Side-chain swaps in a minibinder against a dual specificity protein phosphatase

The target is a dual specificity protein phosphatase from Theria, possibly one domain of it.

Target sequence: MAGPYGLSVRDLNELLSEGGSYSFPSESCNEVIPRIYVGNATVAQDISRLKHLGITHVLNAAEGKSFMHVNTTAQFYEGTNITYLGIKANDTEEFNLSIFFEKAAEFIDKALTRKDAKVLVHCREGYSRSPTLVIAYLMLRQKMDVRTALSLVRQNREIGPNDGFLTQLCQLNEKLIKEGKL

Starting binder sequence: SREEIREVLVQLLYRAKREFRVKGVELDIDRESILRNLGEVLEFFREYLGEYYTEELEEVFYEMLAEEFN

The predicted pose of the binder on its target:
């Protein structure tokens, strides 16, 4: 159901499928906006590559031990000068990812106060959990509405947040409009 | 553990839902819809999990269909 401002999960899915069809990302990571990367477990665990890209901060949106998670934790990055934040999230429509939107946005925003900082936001595949957090960051800190933020990220990486996450982004969009922040 | 398998399977079903939507197949996460598409769902699980697809995982999946997705 569309909220009072006319955006719905269907509208967001239409944006995600523009250009013909969904596909899985072909690259382990992409710079989706200046100095912010979305990526998968492979790139997150490749310290040499992270250093080459100049990644200074890693946000793991899938911290955990299951097959659908990435078990890196802060200990994995000890000695690398990479600052780490882990969020334990499931890629299901019932999981409330929105309780982490502000925490993730704060982490990204603080990182970028340094002009040389680059942030990787990842999950297992860089497809659902991590793009949702980046979209929320754009909405919370760069004052983008959900349509604009989602389109920007999608233009730079194949993504497909689940319908529950899209609902939560629509709800954030409505909240920000009501608060006069969009 | 079997609970860990259930958590993986639920996440895989939502991933399959999006994959199928692109192919023009509507997969709702309920027993009837999953059973209607069972072969394609199981093939997706096998492809995604590879060697991690086990008899125990399959058994747990059928339990979930009987108990949670009606």
């Amino acid at each position: 159901m569309a909220g009072p401002y006319g955006l719905s999960v269907r509208d967001l899915n239409e944006l995600l499928s523009e250009g013909g069809s969904y596909s899985f990302p072909s690259e382990s990571c992409n710079e989706v906006i200046p100095r912010i990367y979305v990526g998968n477990a492979t790139v997150a665990q490749d310290i040499s590559r992270l250093k080459h890209l100049g990644i200074t901060h890693v946000l793991n949106a899938a911290e955990g031990k299951s097959f659908m998670h990435v078990n890196t934790t802060a200990q994995f990055y000890e000695g690398t000068n990479i600052t780490y934040l882990g969020i334990k999230a499931n890629d299901t429509e019932e999981f409330n990812l929105s309780i982490f939107f502000e925490k993730a946005a704060e982490f990204i925003d603080k990182a970028l106060t340094r002009k040389d900082a680059k942030v990787l936001v990842h999950c297992r595949e860089g497809y659902s959990r991590s793009p949702t957090l980046v979209i929320a960051y754009l909405m919370l800190r760069q004052k983008m509405d959900v349509r604009t933020a989602l389109s920007l990220v999608r233009q730079n990486r194949e993504i497909g947040p689940n319908d529950g996450f899209l609902t939560q982004l629509c709800q954030l969009n409505e909240k920000l409009i009501k608060e006069g922040k969009l | 553990s079997r609970e860990e398998i259930r958590e993986v399977l639920v996440q895989l079903l939502y991933r399959a839902k999006r994959e199928f939507r692109v192919k023009g197949v509507e997969l709702d996460i309920d027993r009837e819809s999953i059973l209607r598409n069972l072969g394609e769902v199981l093939e997706f699980f096998r492809e995604y999990l590879g060697e991690y697809y086990t008899e125990e995982l399959e058994e747990v999946f059928y339990e979930m269909l009987a108990e949670e997705f009606n």

All structures and binding outcomes here are computational predictions, and none has been measured.

The first trial swaps L49M in helix 2 of the binder, and predicted affinity is much higher. Both side chains rest against target F67, and binder R15 gains a hydrogen bond to the backbone of target S23. The flexible methionine may fit the aromatic ring better than branched leucine. This variant becomes the baseline, the best design so far, on which further swaps are made.

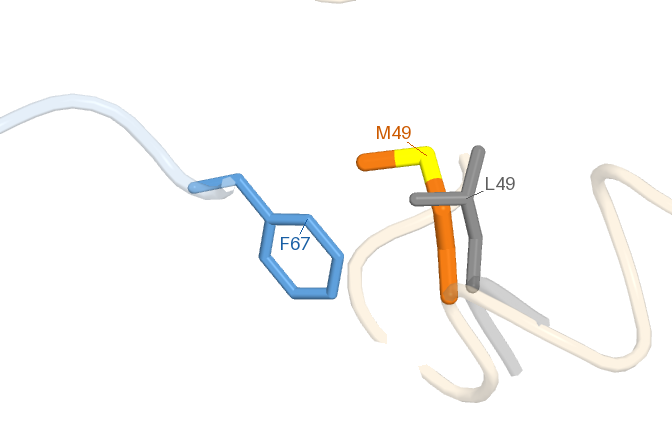
L49M beside target F67, with the old side chain gray, the new one orange and the target blue. Throughout, dashed lines are the polar contacts of just the one model drawn; a bond that most other predictions lack is treated as absent in the text.

Trial 2 combines Q11R and E19H in helix 1 and ranks far worse. In the baseline, binder Q11 hydrogen-bonds to the backbone of target D91, and binder E19 to target S23. The variant cannot be placed reliably on the target, and neither swap can be blamed alone.

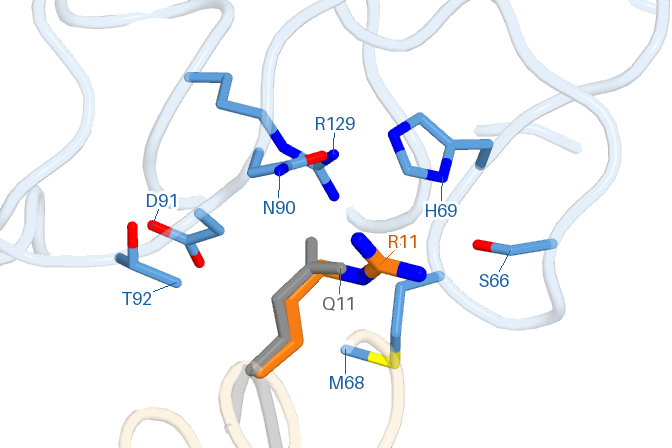
Q11R laid onto the baseline pose, near target M68, N90, D91 and T92.

In trial 3, Y48V in helix 2 is expected to reduce affinity sharply. The tyrosine lies against target F24, F67, M68 and E125 and hydrogen-bonds to E125, whereas valine reaches only F67. Binder R15 also loses its contacts with target S23 and Y127, and a new salt bridge from binder R18 to target D91 does not compensate.

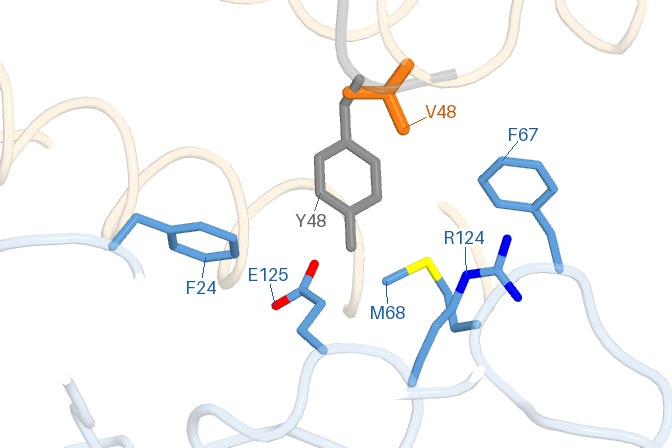
Y48V among target F24, F67, M68, R124 and E125.

Trial 4 places Y48I at the same position and also ranks far worse. Isoleucine, like valine, keeps only target F67. The two results suggest that hydrophobicity is not enough here, and that the site needs the reach of the ring, its hydroxyl, or both.

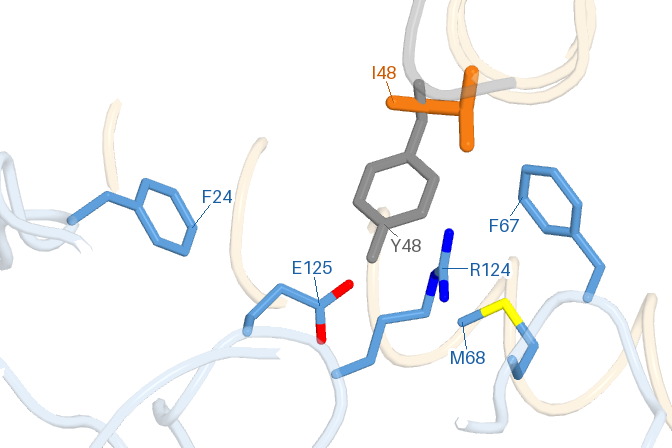
Y48I among target F24, F67, M68, R124 and E125.

Trial 5 pairs E7S in helix 1 with V25R in a loop, and predicted affinity is higher. Neither original residue has a steady target contact. The serine just grazes target N90, and the arginine finds no lasting partner. Elsewhere, binder R21 and V22 gain packing against target Y22 and F24 respectively, while binder V8 and R15 lose contacts. The swaps' effects cannot be separated, and both enter the baseline.

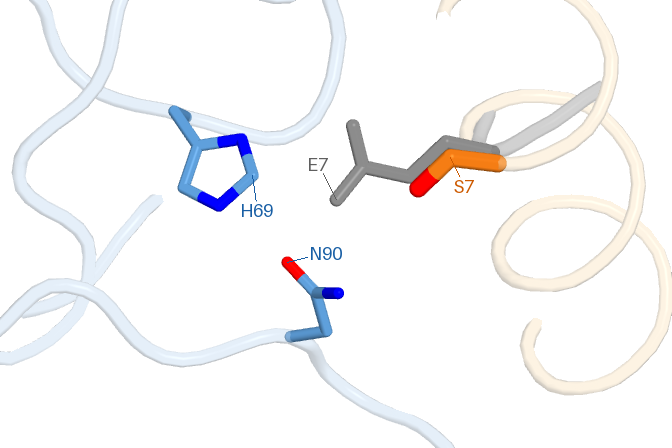
E7S near target H69 and N90.

With Q11W and R21W, both in helix 1, trial 6 ranks far worse. In the baseline, binder Q11 sits among target M68, N90 and T92 and bonds to the D91 backbone, while binder R21 forms a salt bridge with target D163. The variant has no dependable binding pose, which could reflect added bulk or lost polar contacts at either site.

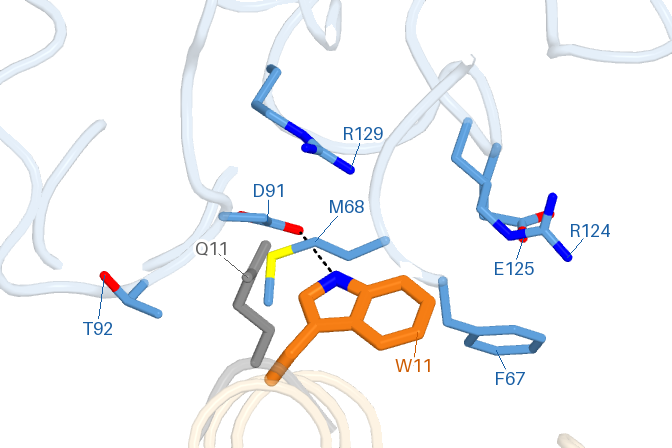
Q11W with nearby target residues, including M68, D91, T92 and R129.

The loop swap T54P, in trial 7, lowers predicted affinity. Neither residue makes a steady contact with the target, so the interface does not explain the result. Proline may restrict the binder's backbone unfavorably.

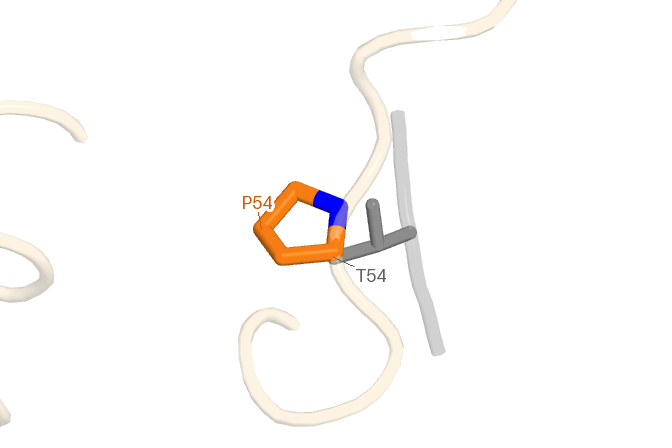
T54P, with no target residue close enough to be drawn.

Trial 8 introduces Y14R in helix 1, and predicted affinity is much lower. The tyrosine lies along target T92, E93 and E94 and hydrogen-bonds to E94. Arginine instead meets target Y22 and Y127 in a shifted pose, and binder V10 and Q11 lose packing. Although this target loop is acidic, a positive charge apparently cannot stand in for the ring and its hydroxyl.

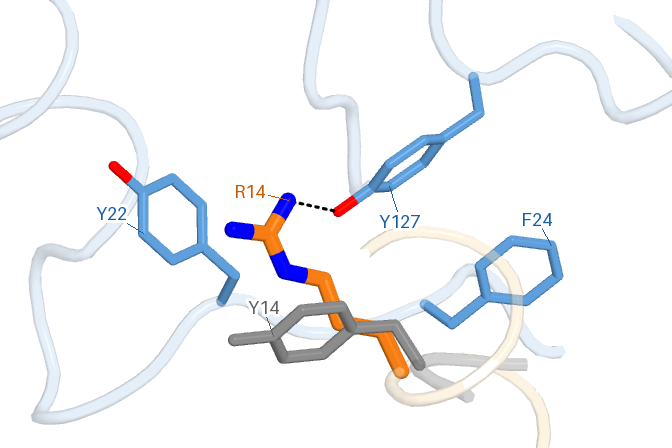
Y14R near target Y22, F24 and Y127, with the old binder laid onto the new pose.

In trial 9, V22R in helix 1 ranks worse. The binder's valine touches the rings of target Y22 and F24, whereas arginine contacts target S21 and Y22 and leaves F24. A compact nonpolar group seems to suit this aromatic patch better, even though binder K17 gains a salt bridge with target E93.

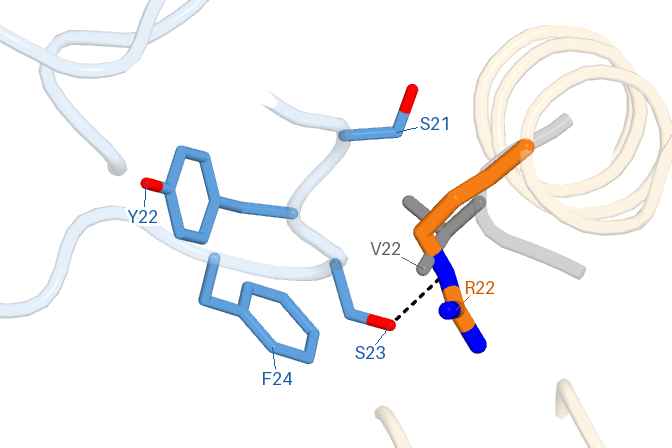
V22R beside target S21, Y22, S23 and F24.

Trial 10 tests V22Y, which is expected to reduce affinity greatly. The new tyrosine only brushes target Y22 and Y127, the pose shifts, and binder R15 loses its packing against target E125. The ring is probably too large for the space that valine fills.

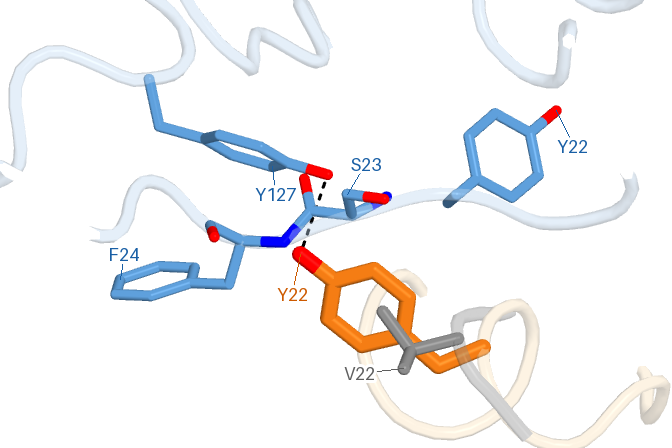
V22Y beside target Y22, S23, F24 and Y127.

The loop swap Y52N, in trial 11, leaves predicted affinity about the same. Asparagine contacts target F67 as tyrosine does, which suggests that this contact does not require an aromatic ring. The baseline keeps Y52.

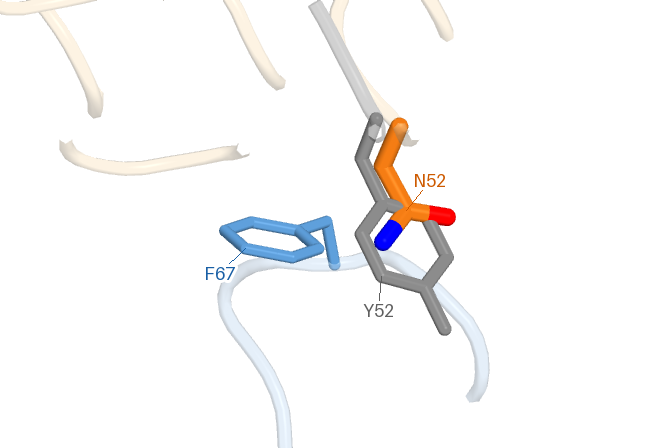
Y52N next to target F67.

Trial 12 makes the helix 1 swap R18Q and ranks better. Glutamine preserves the packing against target F24 and Y127 and replaces the salt bridge to target D91 with a hydrogen bond. Target E125 loses its salt bridge with binder R15 and its packing with binder Y48, so the contacts alone do not explain the gain. A shorter, neutral amide may be easier to bury beside the aromatic rings. R18Q joins the baseline.

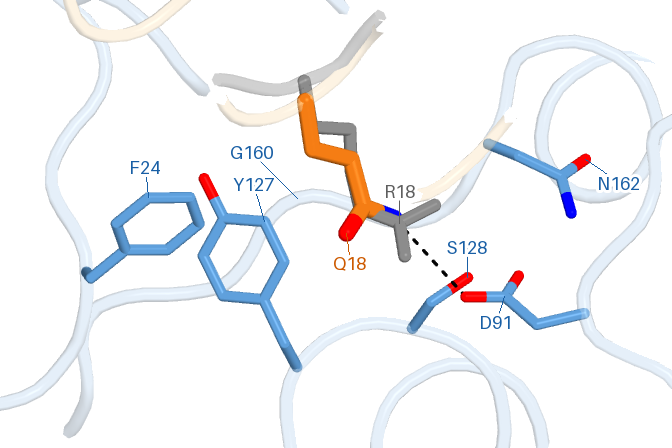
R18Q with surrounding target residues, including F24, D91 and Y127.

For V22A in trial 13, predicted affinity is lower. The baseline valine contacts target Y22, S23 and F24, while alanine reaches only F24. Binder Q18 also trades its hydrogen bond to target D91 for one to the backbone of target G160. Alanine appears to underfill a site where arginine and tyrosine seem too large.

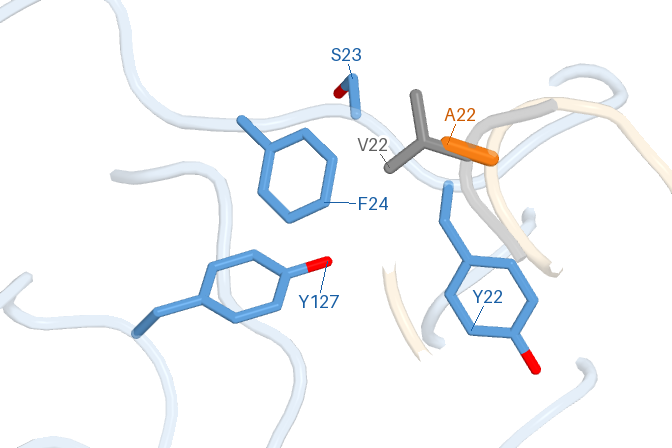
V22A beside target Y22, S23, F24 and Y127.

Trial 14, L12V in helix 1, ranks about level with the baseline. Leucine touches target M68, and valine touches both F67 and M68, so either nonpolar side chain seems adequate. Binder Q18 loses its hydrogen bond to target D91 with no evident net cost. L12 is retained.

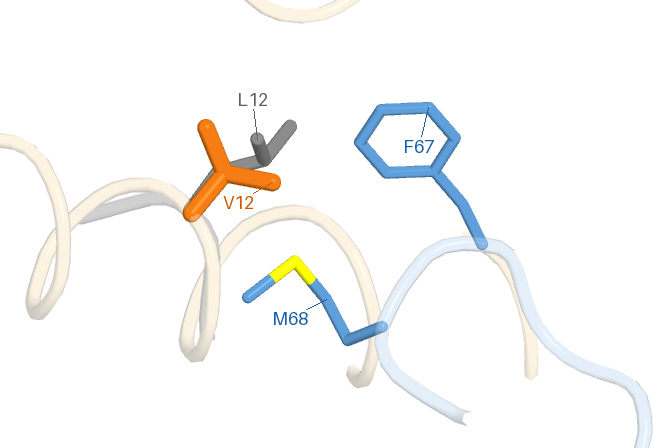
L12V against target F67 and M68.

In trial 15, R21E in helix 1 is expected to reduce affinity severely. The arginine leans on target Y22 and pairs with target D163, but with glutamate no reliable pose emerges. The likely cause is charge reversal, which removes the salt bridge and would bring two carboxylates together.

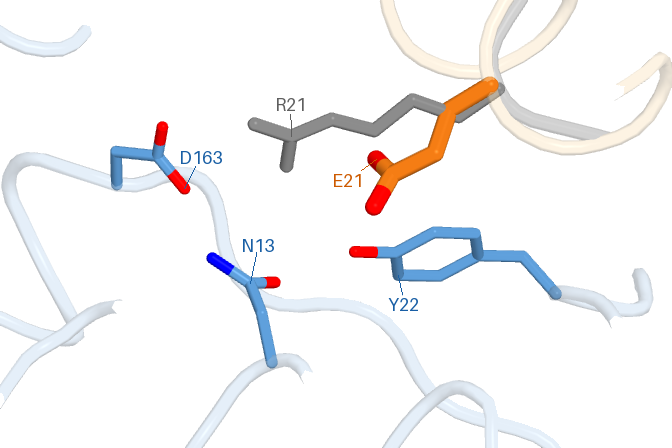
R21E laid onto the baseline pose, near target N13, Y22 and D163.

Trial 16 combines Q11V and V22Y in helix 1 and ranks far worse. The variant's placement on the target is uncertain. Valine at binder position 11 cannot make glutamine's hydrogen bond to the backbone of target D91, but V22Y alone already ranks far worse in trial 10, so the cost of Q11V is unknown.

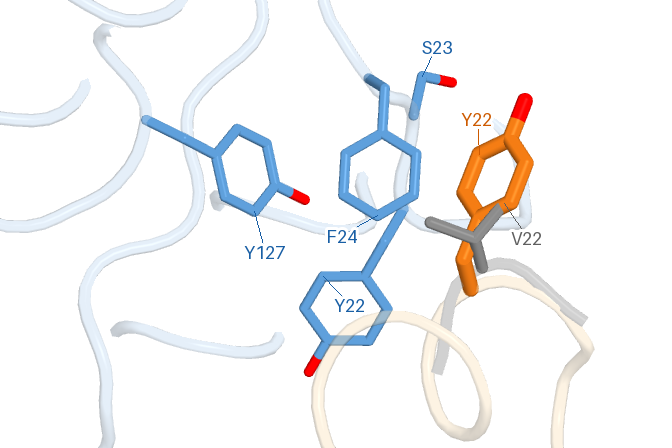
V22Y laid onto the baseline pose, near target Y22, S23, F24 and Y127.

Trial 17 pairs V8M and K17M in helix 1, and predicted affinity is far lower. In the baseline, binder V8 lightly touches target S66 and M68, and binder K17 skims the acidic target residues E93 and D163. The variant adopts a different pose in which neither methionine holds a steady contact. Extra length at position 8 or lost charge at position 17 could be responsible.

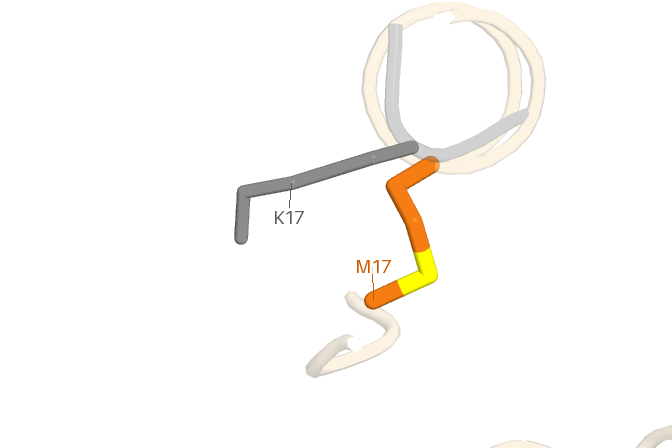
K17M with the old binder laid onto the new pose and no target residue close enough to be drawn.

The best design overall is that of trial 12, which carries E7S, R18Q, V25R and L49M. It ranks far better than the start, and its interface is predicted with confidence.

Final binder sequence: SREEIRSVLVQLLYRAKQEFRVKGRELDIDRESILRNLGEVLEFFREYMGEYYTEELEEVFYEMLAEEFN

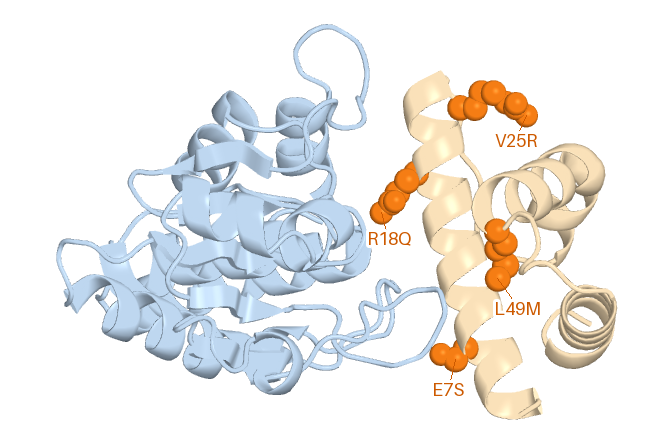
The final complex, with the target pale blue, the binder pale orange and the side chains that differ from the start as orange spheres.

The predictions favor a binder whose first helix spans the target's N90 to E94 loop and its aromatic patch of Y22, F24 and Y127. On that helix they favor tyrosine at position 14, bonded to target E94, neutral glutamine over arginine at 18, and arginine at 21, facing target D163. Position 22 does best with a compact nonpolar side chain of valine's size. Glutamine at 11 bonds to the backbone of target D91 and appears worth keeping, although it is only ever changed alongside another residue.

On helix 2, the predictions favor tyrosine at 48, which lies against target F67 and M68 and hydrogen-bonds to target R124 and E125, and methionine at 49 against target F67. Binder S7 and R25 are supported only as a pair, while positions 12 and 52 tolerate the smaller residues tried. The changes to avoid in the binder are an acid at 21, arginine at 14, branched aliphatic residues at 48, much larger or smaller side chains at 22, and proline at 54.